Engineer: The target is a PurM-like N-terminal domain-containing protein from Bilateria: MPRIGIGMDSCVIPLRHGGLSLVQTTDFFYPLVDDPYMMGRIACANVLSDLYAMGITECDNMLMLLSVSQRMTEKERDKVVPLMIRGFKDAAEEGGTSVTGGQTVVNPWIIIGGVATVVCQPNEFIM

The starting nanobody, numbered sequentially, is: DVQLVESGGGLVQPGGSLRLSCAASESISSLLAIAWYRQGPGEQRELVAVIFLKGTTYYADSVKGRFTISRDNAKNMVYLLMSNLRPEDTAVYYCNRLNKSPWGQGTQVTVSS

Modelled complex:
Amino acid sequence: MPRIGIGMDSCVIPLRHGGLSLVQTTDFFYPLVDDPYMMGRIACANVLSDLYAMGITECDNMLMLLSVSQRMTEKERDKVVPLMIRGFKDAAEEGGTSVTGGQTVVNPWIIIGGVATVVCQPNEFIM
Amino acid sequence: DVQLVESGGGLVQPGGSLRLSCAASESISSLLAIAWYRQGPGEQRELVAVIFLKGTTYYADSVKGRFTISRDNAKNMVYLLMSNLRPEDTAVYYCNRLNKSPWGQGTQVTVSS
Repeated sequence: MPRIGIGMDSCVIPLRHGGLSLVQTTDFFYPLVDDPYMMGRIACANVLSDLYAMGITECDNMLMLLSVSQRMTEKERDKVVPLMIRGFKDAAEEGGTSVTGGQTVVNPWIIIGGVATVVCQPNEFIM
Repeated sequence: DVQLVESGGGLVQPGGSLRLSCAASESISSLLAIAWYRQGPGEQRELVAVIFLKGTTYYADSVKGRFTISRDNAKNMVYLLMSNLRPEDTAVYYCNRLNKSPWGQGTQVTVSS
């Protein structure tokens, strides 16, 4: 990503050791589709897309962020939430990374997103 | 940034077919998902189809069974094969990295007799 790009969707932090940098991005979305499994897959792809825009092809880990609607019944959440999480995890694996943590909260509305992180050499990304 | 350029639109009769193309300026082999969207007159842009790196696809209900999305990573191309077209499929079609700026110019599809 150029330094003056679209709202600086990623951060770059030079690490104290080894001349390495940490690159991290975050995003979250209102779901675009009605299929909970696909909601998860698309959300994961959206988060990783910002790393790819910097020329980075590797991702060390992801965290998943999930807000579920309080208007759902418990039975609805029990069906929907596992599908959303599975979709996100499946897409992360397909992208060569894994989900290593996250948070799920209950709110009036559904929001899904995450954080993607990679440690790399400065010459492995475009700023 | 990866630039995605749409082509292949045109005027077609109901029941006809078209194949839209999306040419990428850089390799798409690392892009986990690429999508087609469309925007009809006076309407908001809507998701039509998504294809993931290993071939998993999603289609909007309005196009299931009629449209097929595909990707050719070696040629840096994504395609949308549209069959059995209906007047309501008339729209500008866009190829995108899942609702990320910038958007291309799109390609117009008009289904009319």

Analyst: Every structure and binding outcome here is computed, not measured.

Engineer: Gain, loss or no change from the binder mutations R97T+S101A?

Analyst: No predicted change, so the starting design remains the reference. In CDR3, R97 and T97 both only graze target S49, and position 101 has no steady contact either way.

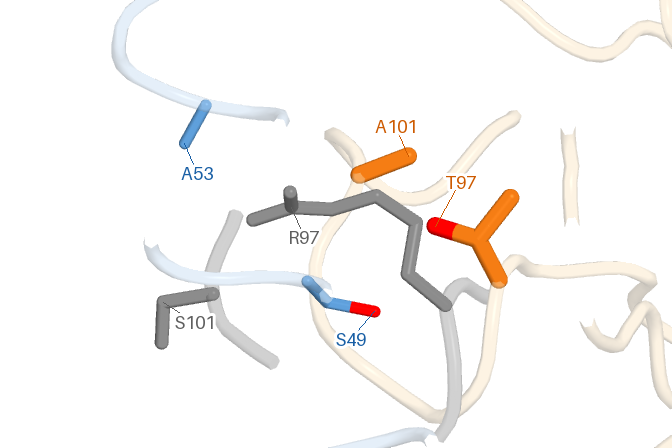
R97T+S101A near target S49 and A53, with old side chains gray, new ones orange and target residues blue. Only one of the repeated predictions is pictured each time, with dashes for its possible hydrogen bonds; only those that persist from model to model count as bonds in the text.

Engineer: Does S30D+L31I+L53M+R97K impair binding?

Analyst: No; predicted binding is left intact, and the reference stays. I31 in CDR1 loses the packing against target Y52, but M53 in CDR2 keeps the backbone hydrogen bond to target E94. Positions 30 and 97 remain marginal.

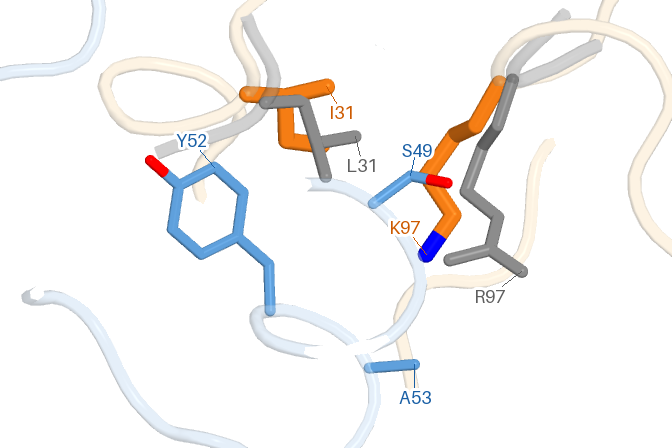
R97K+L31I beside target S49, Y52 and A53.

Engineer: Is L31G+Y58F an upgrade?

Analyst: No, a large predicted downgrade. F58 still rests against target V33 and M38, but G31 hardly reaches target Y52. Binder L32 leaves target A45, A91 and E94 for Y52, suggesting that flexible glycine lets CDR1 rearrange.

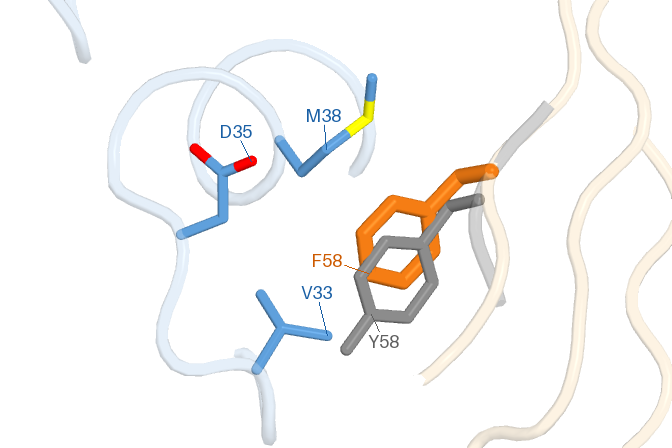
Y58F beside target V33, D35 and M38.

Engineer: Gain, loss or no change from K54L+T56D?

Analyst: A large predicted loss. In CDR2, L54 keeps lysine's contacts with target E94, while D56 replaces packing against target R41 with a salt bridge. These contacts don't explain the drop.

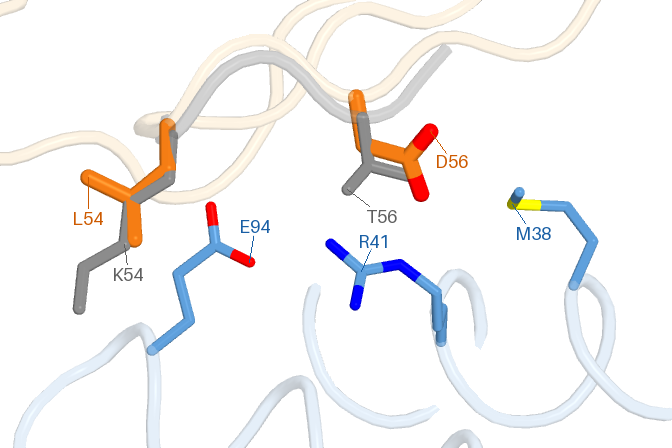
K54L+T56D with target M38, R41 and E94.

Engineer: Does F52I+R97Y impair binding?

Analyst: Yes, predicted binding is severely impaired, and the binder cannot be placed reliably. F52 in CDR2 lies against target helix residues M38, R41 and I42. Isoleucine may cover them poorly, though R97Y could also contribute.

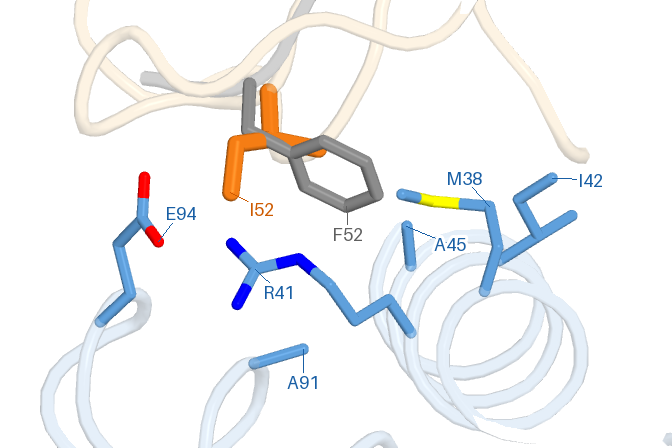
F52I overlaid on the reference pose, near target M38, R41 and I42.

Engineer: Is L31I+L53R+K54V+Y58I an upgrade?

Analyst: No, a steep predicted downgrade. This step alters residues touching target Y52, E94, V33 and M38 all at once, and without a dependable pose the cause stays open.

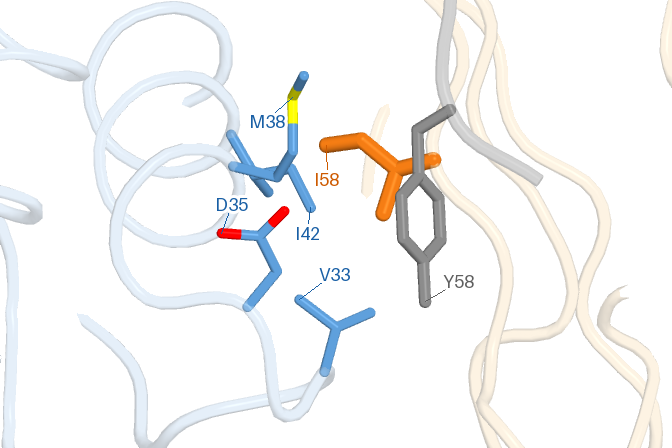
Y58I near target V33, D35, M38 and I42.

Engineer: Gain, loss or no change from T56V+Y58A?

Analyst: A predicted loss. V56 keeps target R41 and adds M38, but A58 loses tyrosine's contact with target V33, probably because it is too short. Binder L31 and L53 also lose their packing.

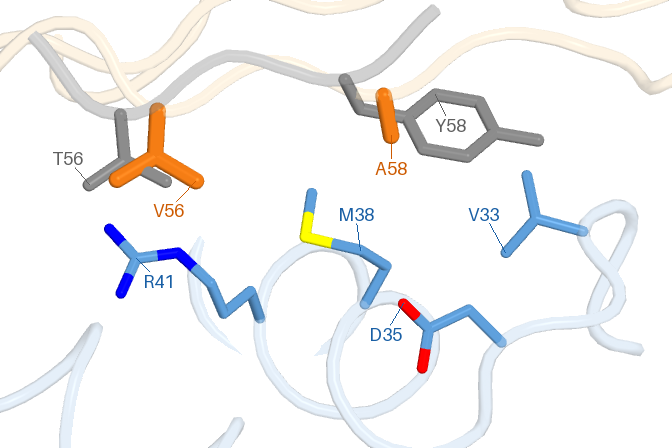
Y58A+T56V with target V33, M38 and R41.

Engineer: Does L31P+L32F+L53F+Y58R impair binding?

Analyst: Yes, heavily in the prediction, leaving no trustworthy pose. Phenylalanine might crowd the space binder L32 occupies by target A45 and A91, while R58 would bring charge to nonpolar target V33 and M38. Neither effect is isolated.

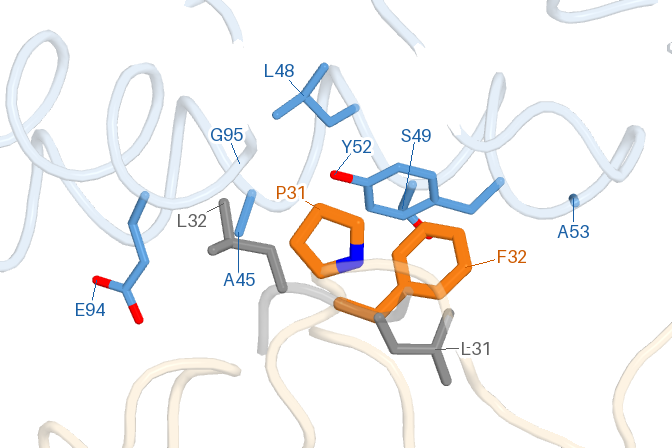
L32F+L31P overlaid on the reference pose, near target A45, Y52 and E94.

Engineer: Is L32H+K54R+G55F+R97Q an upgrade?

Analyst: No, a predicted downgrade. H32 reaches target L48 and Y52 and hydrogen-bonds to the A91 backbone, while F55 and Q97 make little or no contact. However, binder positions 53 and 54 lose their backbone bonds to target E94, which may outweigh the additions.

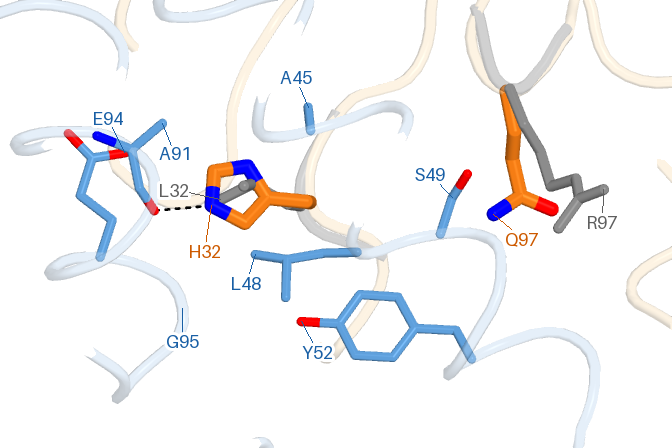
L32H+R97Q among target L48, S49, Y52 and A91.

Engineer: Gain, loss or no change from A33P+Y58T?

Analyst: A large predicted loss, with the placement uncertain. Binder A33 only brushes target A45, but proline could distort CDR1, and threonine lacks the ring that Y58 lays against the target.

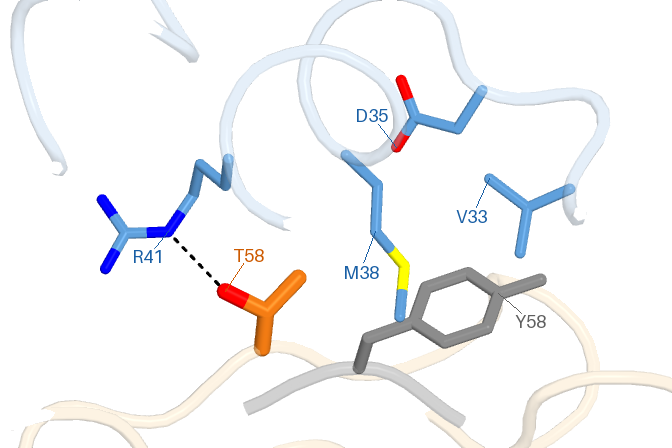
Y58T near target V33, D35, M38 and R41.

Engineer: Does S30Y+L31I+L53K+N99I impair binding?

Analyst: No, it improves predicted binding and becomes the reference. Where serine only skims the surface, Y30 packs against target Y52 and T57 and makes a backbone hydrogen bond to Y52, as binder L32 now does too. I31 and K53 preserve the earlier contacts.

Unlike asparagine, I99 packs against the target's L32 and forms a backbone bond to target N46, though binder K100 lets go of N46. The added coverage at 30 and 99 plausibly helps, but no single mutation can take the credit.

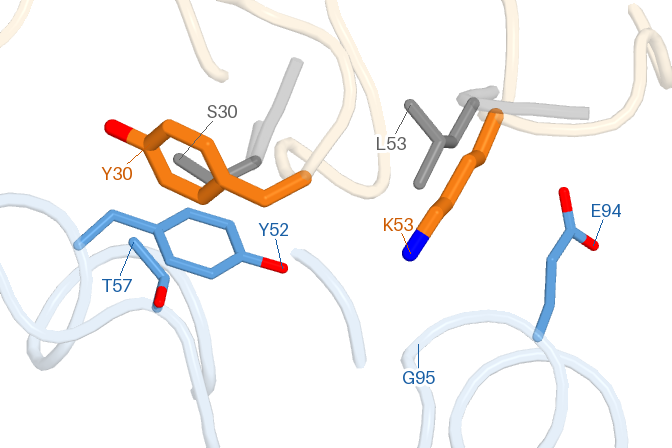
S30Y+L53K with target Y52, T57 and E94.

Engineer: Is Y30I+I31V+Y58R+R97G an upgrade on that reference?

Analyst: No, a major predicted downgrade, with no reliable pose. It removes two aromatic rings from the interface, and glycine may loosen CDR3 where R97 makes a backbone bond to target S49.

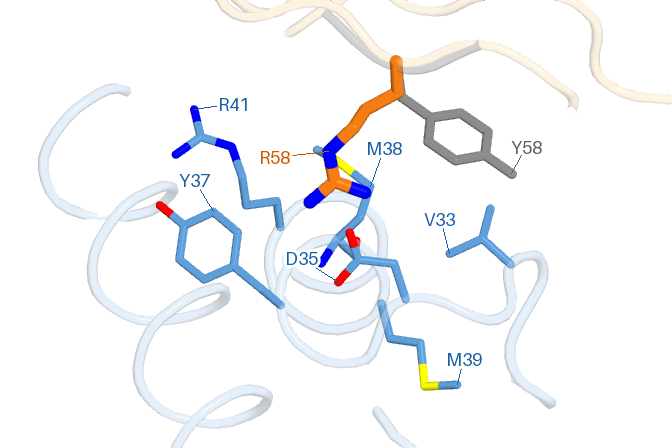
Y58R overlaid on the reference pose, near target V33, D35 and M38.

Engineer: Gain, loss or no change from I31P+R97H?

Analyst: A predicted loss. P31 still touches target Y52, but three backbone bonds disappear: binder 97 to target S49, binder L32 to target Y52, and binder I99 to target N46. Altered loop shapes may be responsible.

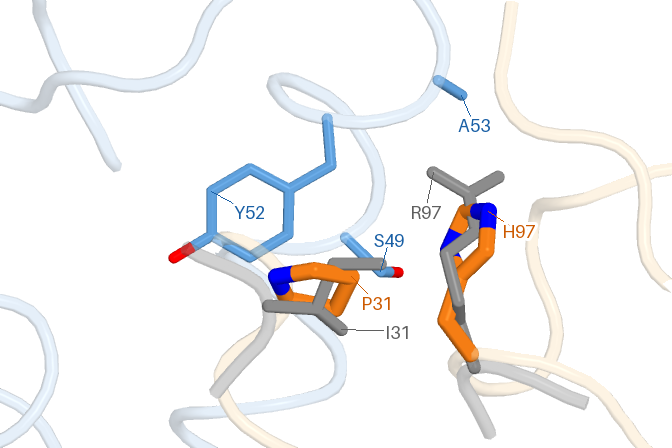
R97H+I31P beside target S49, Y52 and A53.

Engineer: Does I31E+L32D impair binding?

Analyst: Yes, predicted binding falls sharply, and no credible pose emerges. The original side chains lie against target Y52, A45, A91 and E94. Burying carboxylates there is probably costly, especially beside acidic E94.

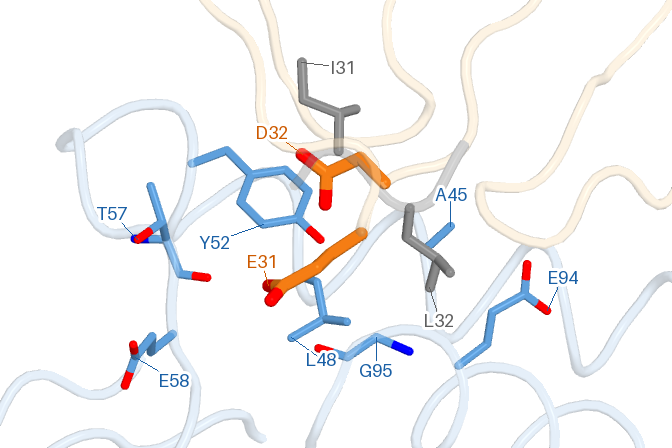
L32D+I31E overlaid on the reference pose, near target A45, Y52 and E94.

Engineer: Is K54L+L98S an upgrade?

Analyst: Yes, a predicted upgrade, and both mutations join the reference. L54 retains the contacts with target E94. S98 gives up target I42 and A45 but keeps N46, while binder V50 now meets I42 and binder R97 gains hydrogen bonds to target S49.

The smaller serine may let its neighbors settle closer, though it isn't tested alone. K54L also appears in the unfavorable pairing with T56D, so a losing step need not condemn each of its mutations.

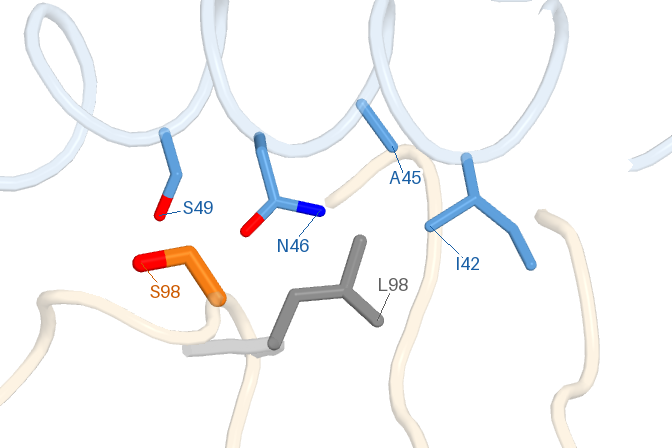
L98S beside target I42, A45, N46 and S49.

Engineer: Gain, loss or no change from Y30S+L54K+Y58A+S98L?

Analyst: A large predicted loss, and the pose shifts. Three mutations restore starting residues, while A58 loses target V33. Binder positions 30, 31 and 32 all give up contacts with target Y52, suggesting that CDR1 loses its anchor.

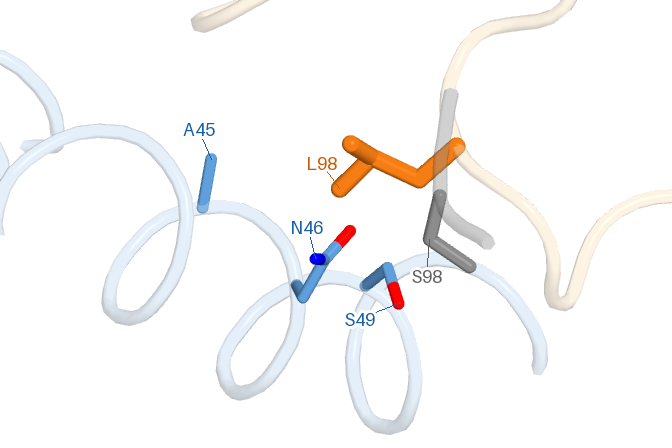
S98L beside target A45, N46 and S49.

Engineer: Does L32A+L54V impair binding?

Analyst: Yes, predicted binding is greatly impaired. A32 keeps target A45 and the backbone bond to Y52 but no longer reaches A91 or E94. Binder K53 and V54 also lose their backbone bonds to target E94. An underfilled site, a CDR2 disturbed by branched valine, or both could explain it.

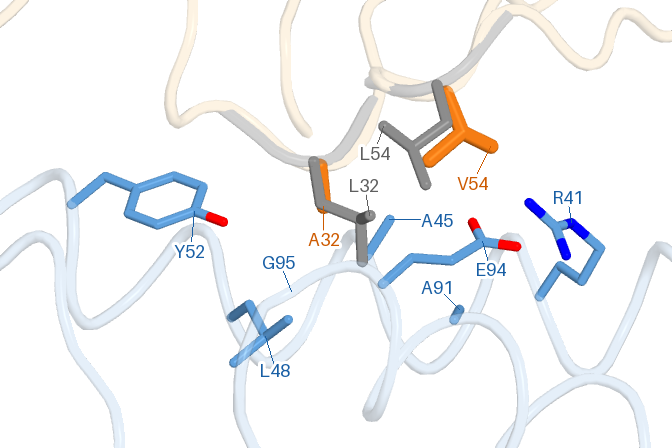
L32A+L54V among target A45, Y52, A91 and E94.

Engineer: Which design comes out best overall?

Analyst: The one carrying S30Y+L31I+L53K+K54L+L98S+N99I. It is predicted to bind far better than the start, with a confidently modelled interface: DVQLVESGGGLVQPGGSLRLSCAASESISYILAIAWYRQGPGEQRELVAVIFKLGTTYYADSVKGRFTISRDNAKNMVYLLMSNLRPEDTAVYYCNRSIKSPWGQGTQVTVSS

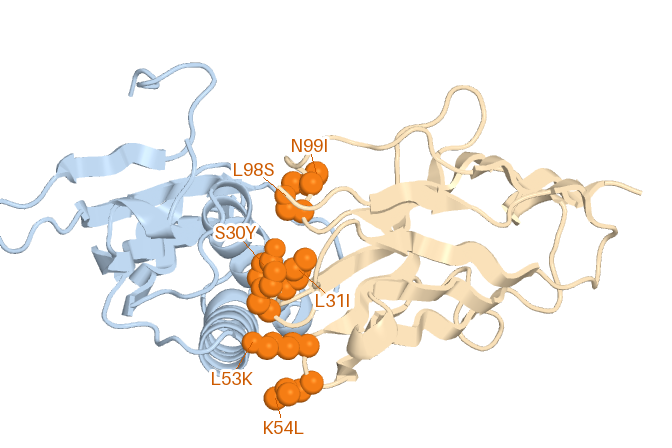
The final complex, with the target pale blue, the binder pale orange and side chains that differ from the start as orange spheres.

Engineer: What does this target want from a binder?

Analyst: In CDR1, the predictions favor tyrosine at 30 and an aliphatic residue at 31 against target Y52, with leucine at 32 fitting against target A45, A91 and E94. In CDR2, they favor aromatic F52 and Y58 over the patch around target M38, with T56 beside target R41. Binder positions 53 and 54 accept some variety, and their backbone bonds to target E94 seem to be the thing to preserve.

In CDR3, the favored arrangement has R97 bonding to target S49, a small serine at 98, hydrophobic I99 against target F29 and L32, and K100 in a salt bridge with target D27.

The predictions disfavor acidic residues at binder 31 and 32, glycine or proline at 31, and every step that replaces binder L32, F52 or Y58. Because the mutations always come in groups, these preferences for individual positions remain inferences.